# Shaping a minibinder against 2-hydroxychromene-2-carboxylate isomerase

The target, a bacterial 2-hydroxychromene-2-carboxylate isomerase: MNIATWYFDFVSPFAYLQNLRLEEFSSHIKIDRKPLLFAGLLKHWDSKGPAELPPKRLFTYRHVQWMADRLDIPLRFPDSHPFNPIPLLRLCIAAGCSNKAVDSIFKCIWEEGLVFDDPDHWNTFCNAVGLSVFEANELISKPEIKSELITNGENAIKRAVFGVPTLIVDGQLFWGYDSTSLVLDYLTNSGLFNSPAMKRLETLPDKE

The starting design, a 77-residue minibinder: SRDKLAELIQRMIDAGTIDEIRAIFQELIDYAKENLGYDTANPDDLSKLDDVYDASAYIHVYGGEETAETLADSLVN

This is the structural model for those sequences.
């Protein structure tokens, strides 16, 4: 079975929503979920996330809340966004990036709205991934955990990842929650990008 | 030494590409080894240095309360 890489950051509510749909691909691919720091992608590509562009911010939040509501998926925005995701990304790695660990951290943030400056929230995150606060704090301070997060981001950039969530299948990049149906179609028709209309896109001229 | 660390960290914050960031980070590591007694075989020392890498990306994009100076202080202390 083909192995695909799913790059995500917990700061993204779209990653929360797409994570719930990854099982739809499971008959075709095995998915390796890799946390990375979205800020690292934005820095490298000299770009802004939707929350960092003021007129886009409110629309983006309304859009993702509406998507969750239509799908009957619980979503409660944390009190601050974007929040600093680094401790949670490291916690995920410390927990082995298991499907359960990823799911549990996403639910704490986006279903329950937990994130900031409350020791009870940190305790909840640690327990959700099966660690005591002491165990979690010991693990996330280790250089191999911190280095893995850094390496995931650098490897993603080398693979031309520019945003989260992103699924890579057969070297093809599928960026965003909105690409979920495109992925499903690609998995049942790997020649999807070979039509004349699709191939002409490869050679469209750039402006300066 | 604190001032030099802050200068290197500010260069990391301002750098764009991962190749540039890695080059400056190596300068930071070398400076910490030569002037602060850091040892990259010591996991506590590596852990502090790795914090600067991700923090520099976060500060570049979002700002916040951390600065090159507060990160330099964390390496000195």
């Amino acid at each position: 079975m083909n192995i695909a890489t799913w790059y995500f950051d917990f700061v993204s509510p779209f990653a929360y929503l797409q994570n719930l749909r990854l099982e739809e691909f499971s008959s075709h691919i095995k998915i390796d979920r890799k946390p990375l720091l979205f800020a690292g992608l934005l820095k490298h590509w000299d770009s802004k996330g939707p929350a960092e562009l003021p007129p886009k911010r409110l629309f983006t939040y309304r859009h993702v809340q509406w998507m969750a509501d239509r799908l009957d998926i619980p979503l409660r925005f944390p009190d601050s966004h974007p929040f600093n995701p680094i401790p949670l990304l490291r916690l995920c790695i410390a927990a082995g990036c298991s499907n359960k660990a990823v799911d549990s951290i996403f639910k704490c943030i986006w279903e329950e709205g937990l994130v900031f400056d409350d020791p009870d929230h940190w305790n909840t995150f640690c327990n959700a991934v099966g660690l005591s606060v002491f165990e979690a704090n010991e693990l996330i301070s280790k250089p191999e955990i911190k280095s893995e997060l850094i390496t995931n981001g650098e490897n993603a950039i080398k693979r031309a990842v520019f945003g989260v969530p992103t699924l890579i299948v057969d070297g093809q990049l599928f960026w965003g929650y909105d690409s979920t149906s495109l992925v499903l179609d690609y998995l049942t028709n790997s020649g999807l990008f070979n039509s004349p209309a699709m191939k002409r896109l490869e050679t469209l001229p750039d402006k300066e | 030494s604190r001032d030099k660390l802050a200068e290197l960290i500010q260069r990391m914050i301002d750098a764009g590409t991962i190749d540039e960031i890695r080059a400056i980070f190596q300068e930071l590591i070398d400076y910490a080894k030569e002037n602060l007694g850091y040892d990259t075989a010591n996991p506590d020392d590596l852990s502090k240095l790795d914090d600067v890498y991700d923090a520099s990306a976060y500060i570049h994009v979002y700002g916040g309360e951390e600065t090159a100076e507060t990160l330099a202080d964390s390496l000195v202390n």

The site is mostly helical. On one side lie target residues Leu37 to His44 and Glu52, beside the segment from Pro82 to Arg90. On the other runs a target helix bearing Pro143, Lys146, Ile150 and Glu154. The binder lays its third helix across these regions, while the end of its first helix, the following loop and the start of its second helix meet target Lys43, His44 and Glu154.

All structures and outcomes here are computed predictions that have not been checked by measurement. Each trial makes one substitution in the binder and is compared with the reference, the best design up to that point.

## Along the binder's third helix

Would the Y58H variant bind the target more weakly than the reference, or more strongly? Much more weakly, by prediction, so Tyr58 stays. Binder Tyr58 rests against target Asn84 and Pro85, whereas histidine reaches only Asn84. Aromatic rings stack well on proline, and the smaller, more polar imidazole probably leaves that nonpolar surface poorly covered.

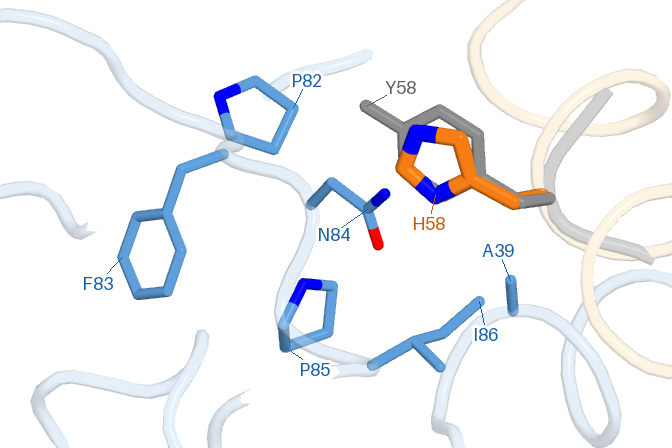
Y58H near target Asn84 and Pro85, with the old side chain in gray, the new one in orange and target residues in blue. Each close-up shows one of several predicted models, with close polar atoms joined by dashes; a bond that most other predictions lack is treated as absent in the text.

What does D54W do to affinity for the target? It is predicted to lower it sharply, and Asp54 is kept. Binder Asp54 touches target Leu37 and forms a salt bridge with Arg90. The tryptophan variant cannot be placed reliably, so its contacts are unknown. The lost charge pair, the bulk of the indole, or both could be responsible.

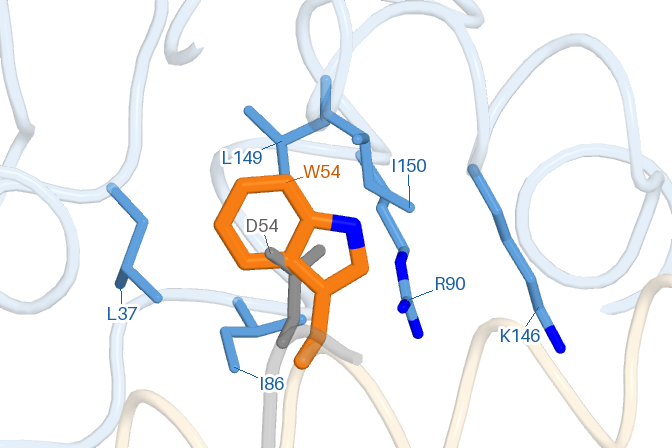
D54W among target Leu37, Ile86, Arg90 and Leu149.

How should Y53Q affect complex formation? Complex formation is predicted to be strongly disfavoured, leaving the reference unchanged. Binder Tyr53 lies against target Ile150 and Glu154 and hydrogen-bonds to the glutamate. With glutamine, no dependable bound arrangement emerges. Glutamine can also donate hydrogen bonds, but it probably lacks the reach and broad nonpolar face that the ring supplies.

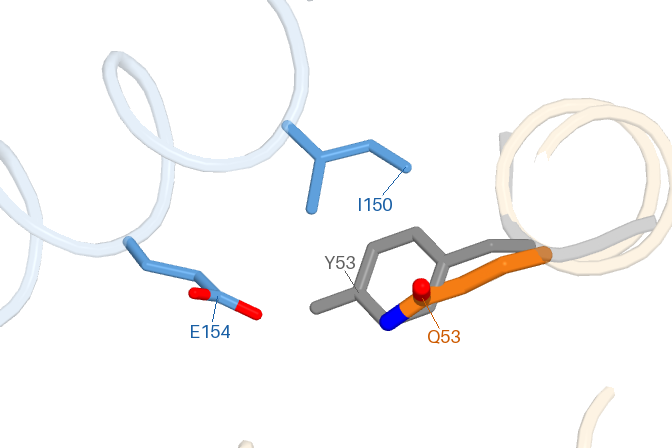
Y53Q beside target Ile150 and Glu154.

Is the effect of D50R on affinity positive, negative or null? The computed effect is strongly negative, so the substitution is dropped. Binder Asp50 sits against target Lys146 and Ile150. Arginine keeps those neighbours, touches target Ser147 and hydrogen-bonds to the backbone of Pro143. A positive charge beside the lysine and the nonpolar isoleucine may cost more than these added contacts return.

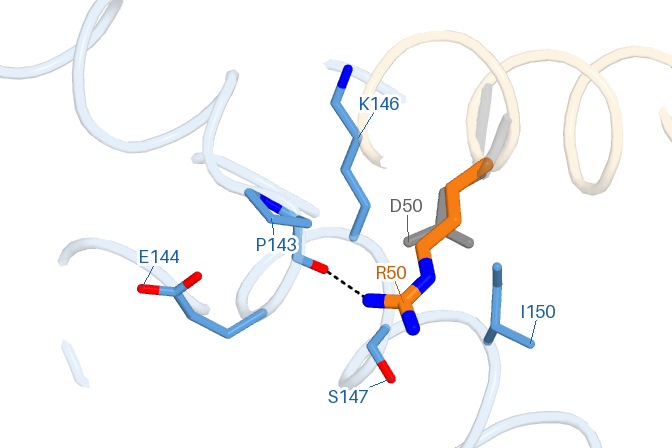
D50R with target Pro143, Lys146, Ser147 and Ile150.

## Around target Lys43, His44 and Glu154

Will the target be bound less tightly after H60M? Yes, far less tightly according to the prediction, and His60 remains. Binder His60 leans on target Lys43, while the methionine variant has no trustworthy placement. A flat, polar ring may suit this lysine better than a flexible thioether chain, although the original contact hardly explains so large a loss.

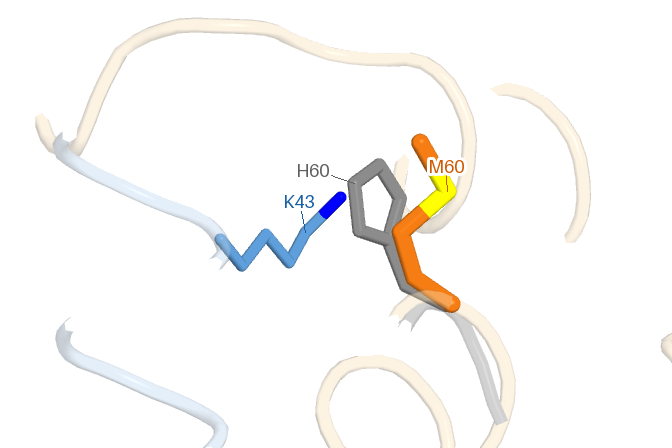
H60M next to target Lys43.

Should I18R be avoided? Yes, binding is expected to drop steeply, so Ile18 is retained. Binder Ile18 nestles among target His44, Glu154, Ile157 and Lys158, and also makes a backbone hydrogen bond to His44. How the arginine variant would sit is uncertain. Despite the nearby glutamate, this niche appears to prefer a compact hydrocarbon to a long cation that Lys158 could repel.

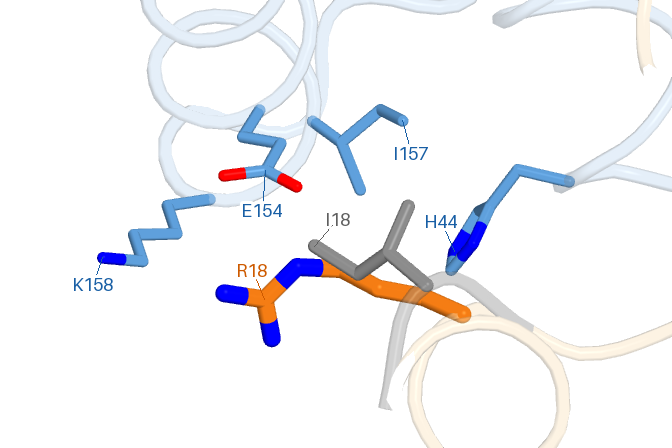
I18R among target His44, Glu154, Ile157 and Lys158.

Would R22Q make binding weaker or stronger than in the reference? Weaker, as modelled, so Arg22 stays. Binder Arg22 forms a salt bridge with target Glu154, but the shorter, neutral glutamine finds no lasting partner. Binder Thr17 also loses its contact with target His44. The missing charge pair is the simplest explanation, with a possible contribution from the loop.

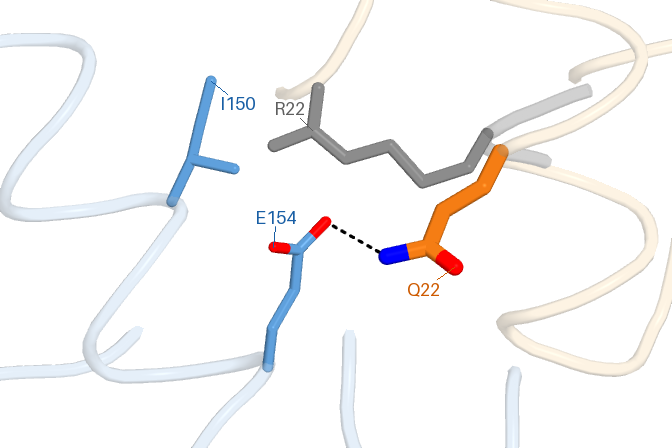
R22Q near target Ile150 and Glu154.

## Toward the ends of the third helix

What happens to affinity with V61E? Predicted affinity falls greatly, and the reference stands. Binder Val61 fits against target Ala39, Leu42 and Lys43, whereas the glutamate variant gives no reliable complex. Pairing with the lysine might look possible, but the carboxylate would probably have to shed water in a tight, largely nonpolar space.

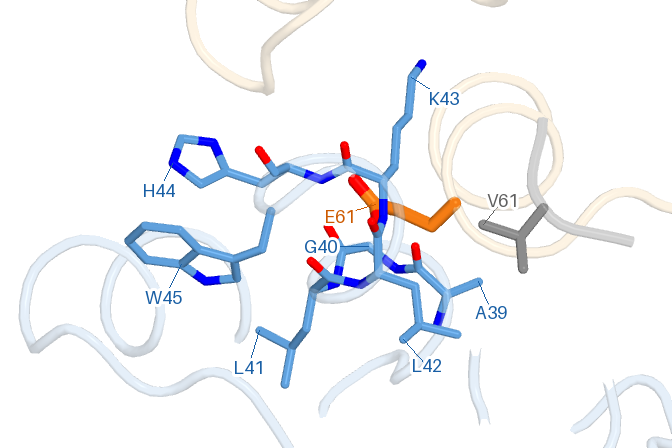
V61E, with the variant laid onto the earlier design's pose, near target Ala39, Leu42 and Lys43.

What outcome does Y62L have for complex formation? Formation is predicted to be heavily disfavoured, so Tyr62 is kept. Binder Tyr62 spans target Ala39, Glu52 and Pro82. With leucine, the binder's position is unresolved. Hydrophobicity alone seems insufficient here, perhaps because leucine is too short to bridge these residues and offers the proline no aromatic face.

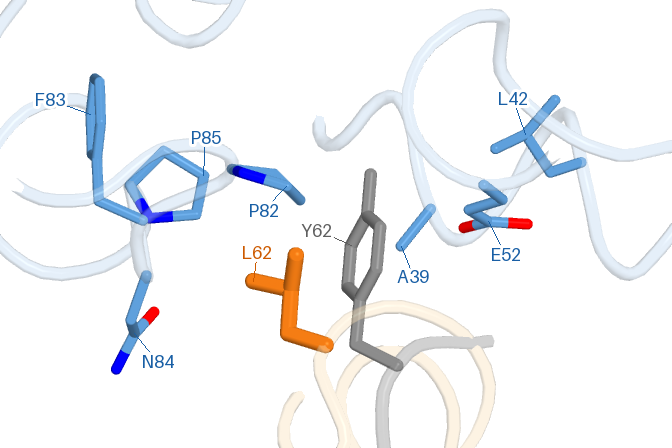
Y62L with target Ala39, Glu52, Pro82 and Pro85.

Does S47D have a positive, negative or null effect on affinity? A large negative effect is predicted, and Ser47 remains. Binder Ser47 tucks against target Pro143 and Lys146, hydrogen-bonding to the lysine and to the backbone of target Ser141. The aspartate variant cannot be positioned with confidence. Serine's small hydroxyl can both donate and accept hydrogen bonds, so a larger carboxylate that only accepts may fit poorly against the backbone.

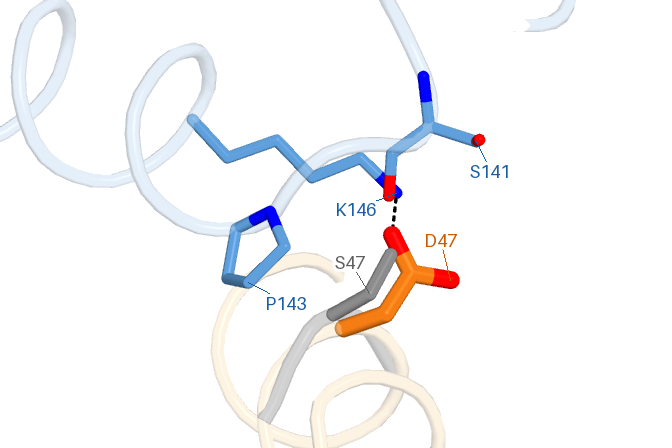
S47D beside target Ser141, Pro143 and Lys146.

## The binder's first loop and second helix

Will G16W leave the target less tightly bound? No, it is predicted to be bound about equally tightly, and the reference keeps Gly16. This binder loop residue only grazes target Lys43 and His44. Tryptophan lies against target Lys43 and Asp46 and makes a backbone-to-backbone hydrogen bond with His44, but binder Ile13 loses its backbone hydrogen bond to Lys43. The gains and the loss may roughly cancel.

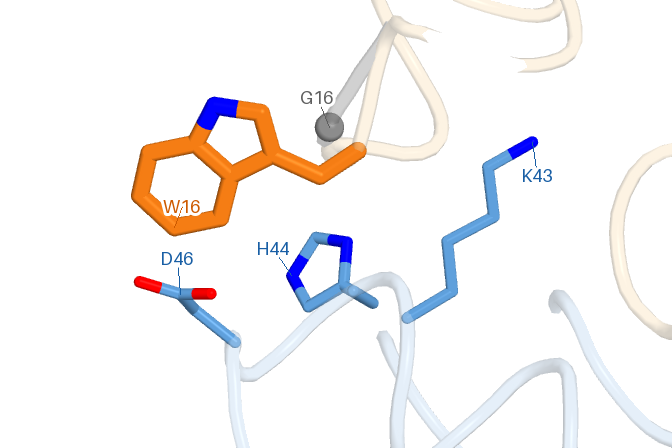
G16W near target Lys43, His44 and Asp46.

Should L36V be avoided? No, it improves predicted binding, and this variant becomes the reference. Neither leucine nor valine at this position in the binder's second helix makes a sustained contact with the target. At the interface, binder Ala15 actually loses its backbone hydrogen bond to target Lys43. The contacts therefore do not explain the gain, which might arise from packing within the binder.

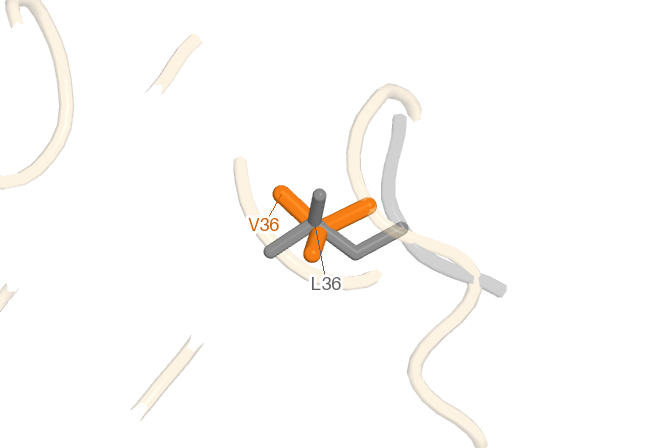
L36V in the binder, with no target residue close enough to be drawn.

## The third helix's target-facing surface

Would adding D51E give weaker or stronger binding than the reference, which now carries Val36? Much weaker binding is expected, so Asp51 stays. Binder Asp51 forms salt bridges with target Arg90 and Lys146 and also presses against that lysine. Glutamate preserves the bridges but loses the packing. Since the charge is unchanged, the extra methylene probably upsets a close geometric fit.

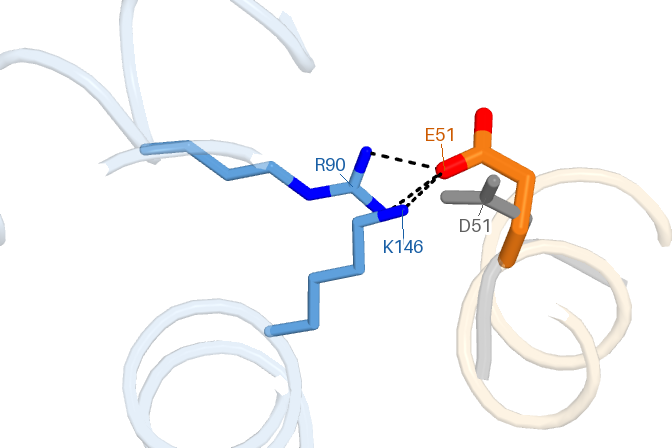
D51E with target Arg90 and Lys146.

What does V61F do to affinity? It lowers computed affinity substantially and is not carried forward. Phenylalanine retains valine's contacts with target Ala39, Leu42 and Lys43 and adds Glu52. Elsewhere, binder Thr17, Ser47 and Tyr53 lose their packing against target His44, Pro143 and Glu154, respectively. The large ring may lever the binder out of position. Together with V61E, this suggests a space suited to something both small and nonpolar.

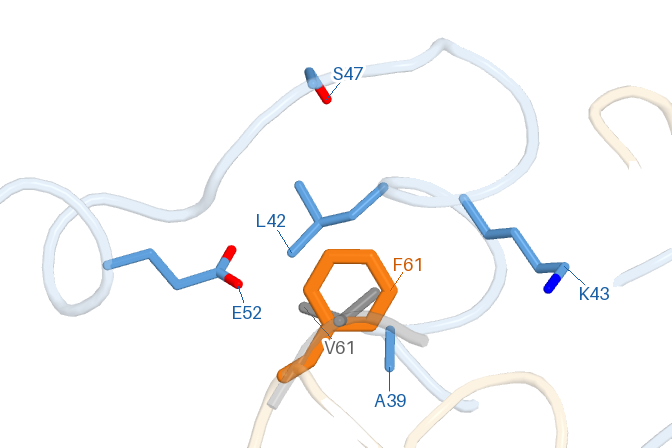
V61F among target Ala39, Leu42, Lys43 and Glu52.

How does complex formation respond to Y53F? It is predicted to be disfavoured, and Tyr53 is retained. Phenylalanine still covers target Ile150, but loses both the hydrogen bond and the packing with target Glu154. Binder Thr17 also parts from target His44. The penalty is milder than that of Y53Q against the earlier reference, suggesting that ring and hydroxyl each contribute.

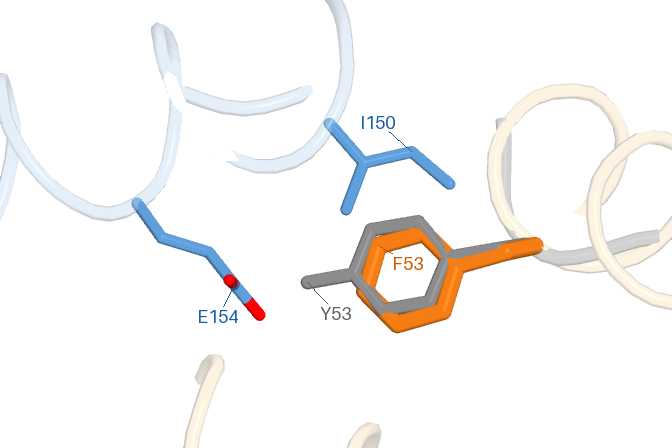
Y53F beside target Ile150 and Glu154.

Is the effect of Y62W on affinity positive, negative or null? Roughly null, by prediction, so the reference keeps Tyr62. Tryptophan maintains the contacts with target Ala39, Glu52 and Pro82, extends to Val11, Phe38 and Pro85, and hydrogen-bonds to Glu52. The contacts do not show why this wider footprint brings no gain. Set beside Y62L, the result suggests that either large aromatic ring serves.

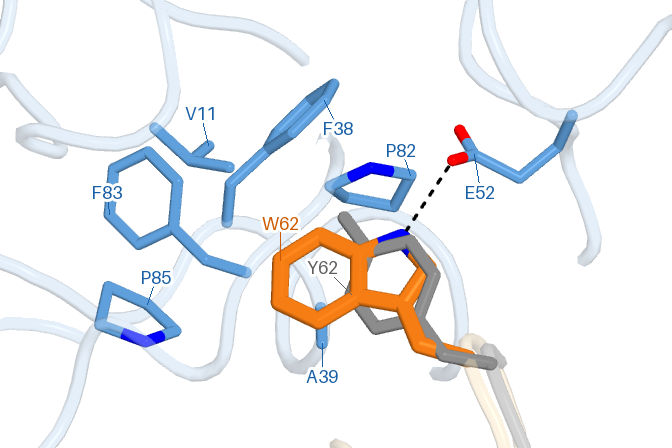
Y62W with target Val11, Phe38, Ala39, Glu52, Pro82 and Pro85.

Will the target be held less tightly after D50L? No, it is predicted to be held far more tightly, and this variant becomes the reference. Leucine keeps aspartate's contacts with target Lys146 and Ile150 and adds Pro143. Binder Ser47 stops packing against that proline, while binder Ala15 regains its backbone hydrogen bond to target Lys43.

The proline, the isoleucine and the lysine's hydrocarbon stem probably form a nonpolar patch. That would fit all the residues tried at binder position 50: leucine matches the surface, aspartate brings a charge without forming a salt bridge, and arginine adds possible repulsion from the lysine.

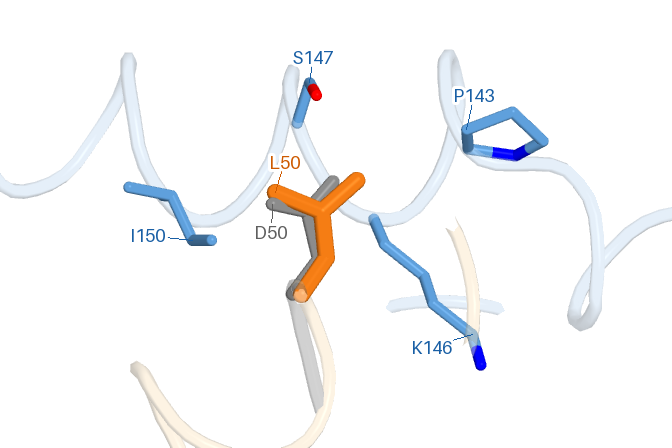
D50L with target Pro143, Lys146, Ser147 and Ile150.

## The whole interface

The best design overall carries L36V and D50L: SRDKLAELIQRMIDAGTIDEIRAIFQELIDYAKENVGYDTANPDDLSKLLDVYDASAYIHVYGGEETAETLADSLVN

It is predicted to bind far better than the starting design, and its interface is modelled with confidence.

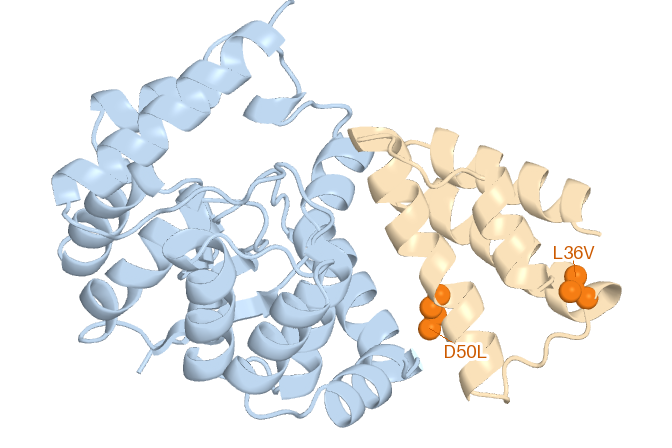
The final complex, with the target in pale blue, the binder in pale orange and the side chains changed by L36V and D50L as orange spheres.

Along the target helix from Pro143 to Lys158, the predictions favour nonpolar side chains at binder positions 50 and 18, supplied by leucine and isoleucine. Around them they favour closely fitted polar groups: binder Ser47 at the backbone of target Ser141, binder Asp51 between target Arg90 and Lys146, and binder Tyr53 and Arg22 at target Glu154.

Across the rest of the site, they favour binder Tyr58 over target Pro85, tyrosine or tryptophan at binder position 62 near target Pro82, a compact binder Val61 against target Ala39 and Leu42, and binder His60 beside target Lys43. Binder Asp54 is preferred to tryptophan, although in the final model it touches target Leu37 and Ile86 without its earlier salt bridge. Away from the interface, valine is favoured over leucine at binder position 36.

The predictions argue against arginine at binder positions 18 and 50, charge or bulk at 61, smaller replacements for the tyrosines at 53, 58 and 62, and even a modest lengthening of Asp51. They favour side chains that match the local size and chemistry, since extra contacts alone do not reliably improve predicted binding.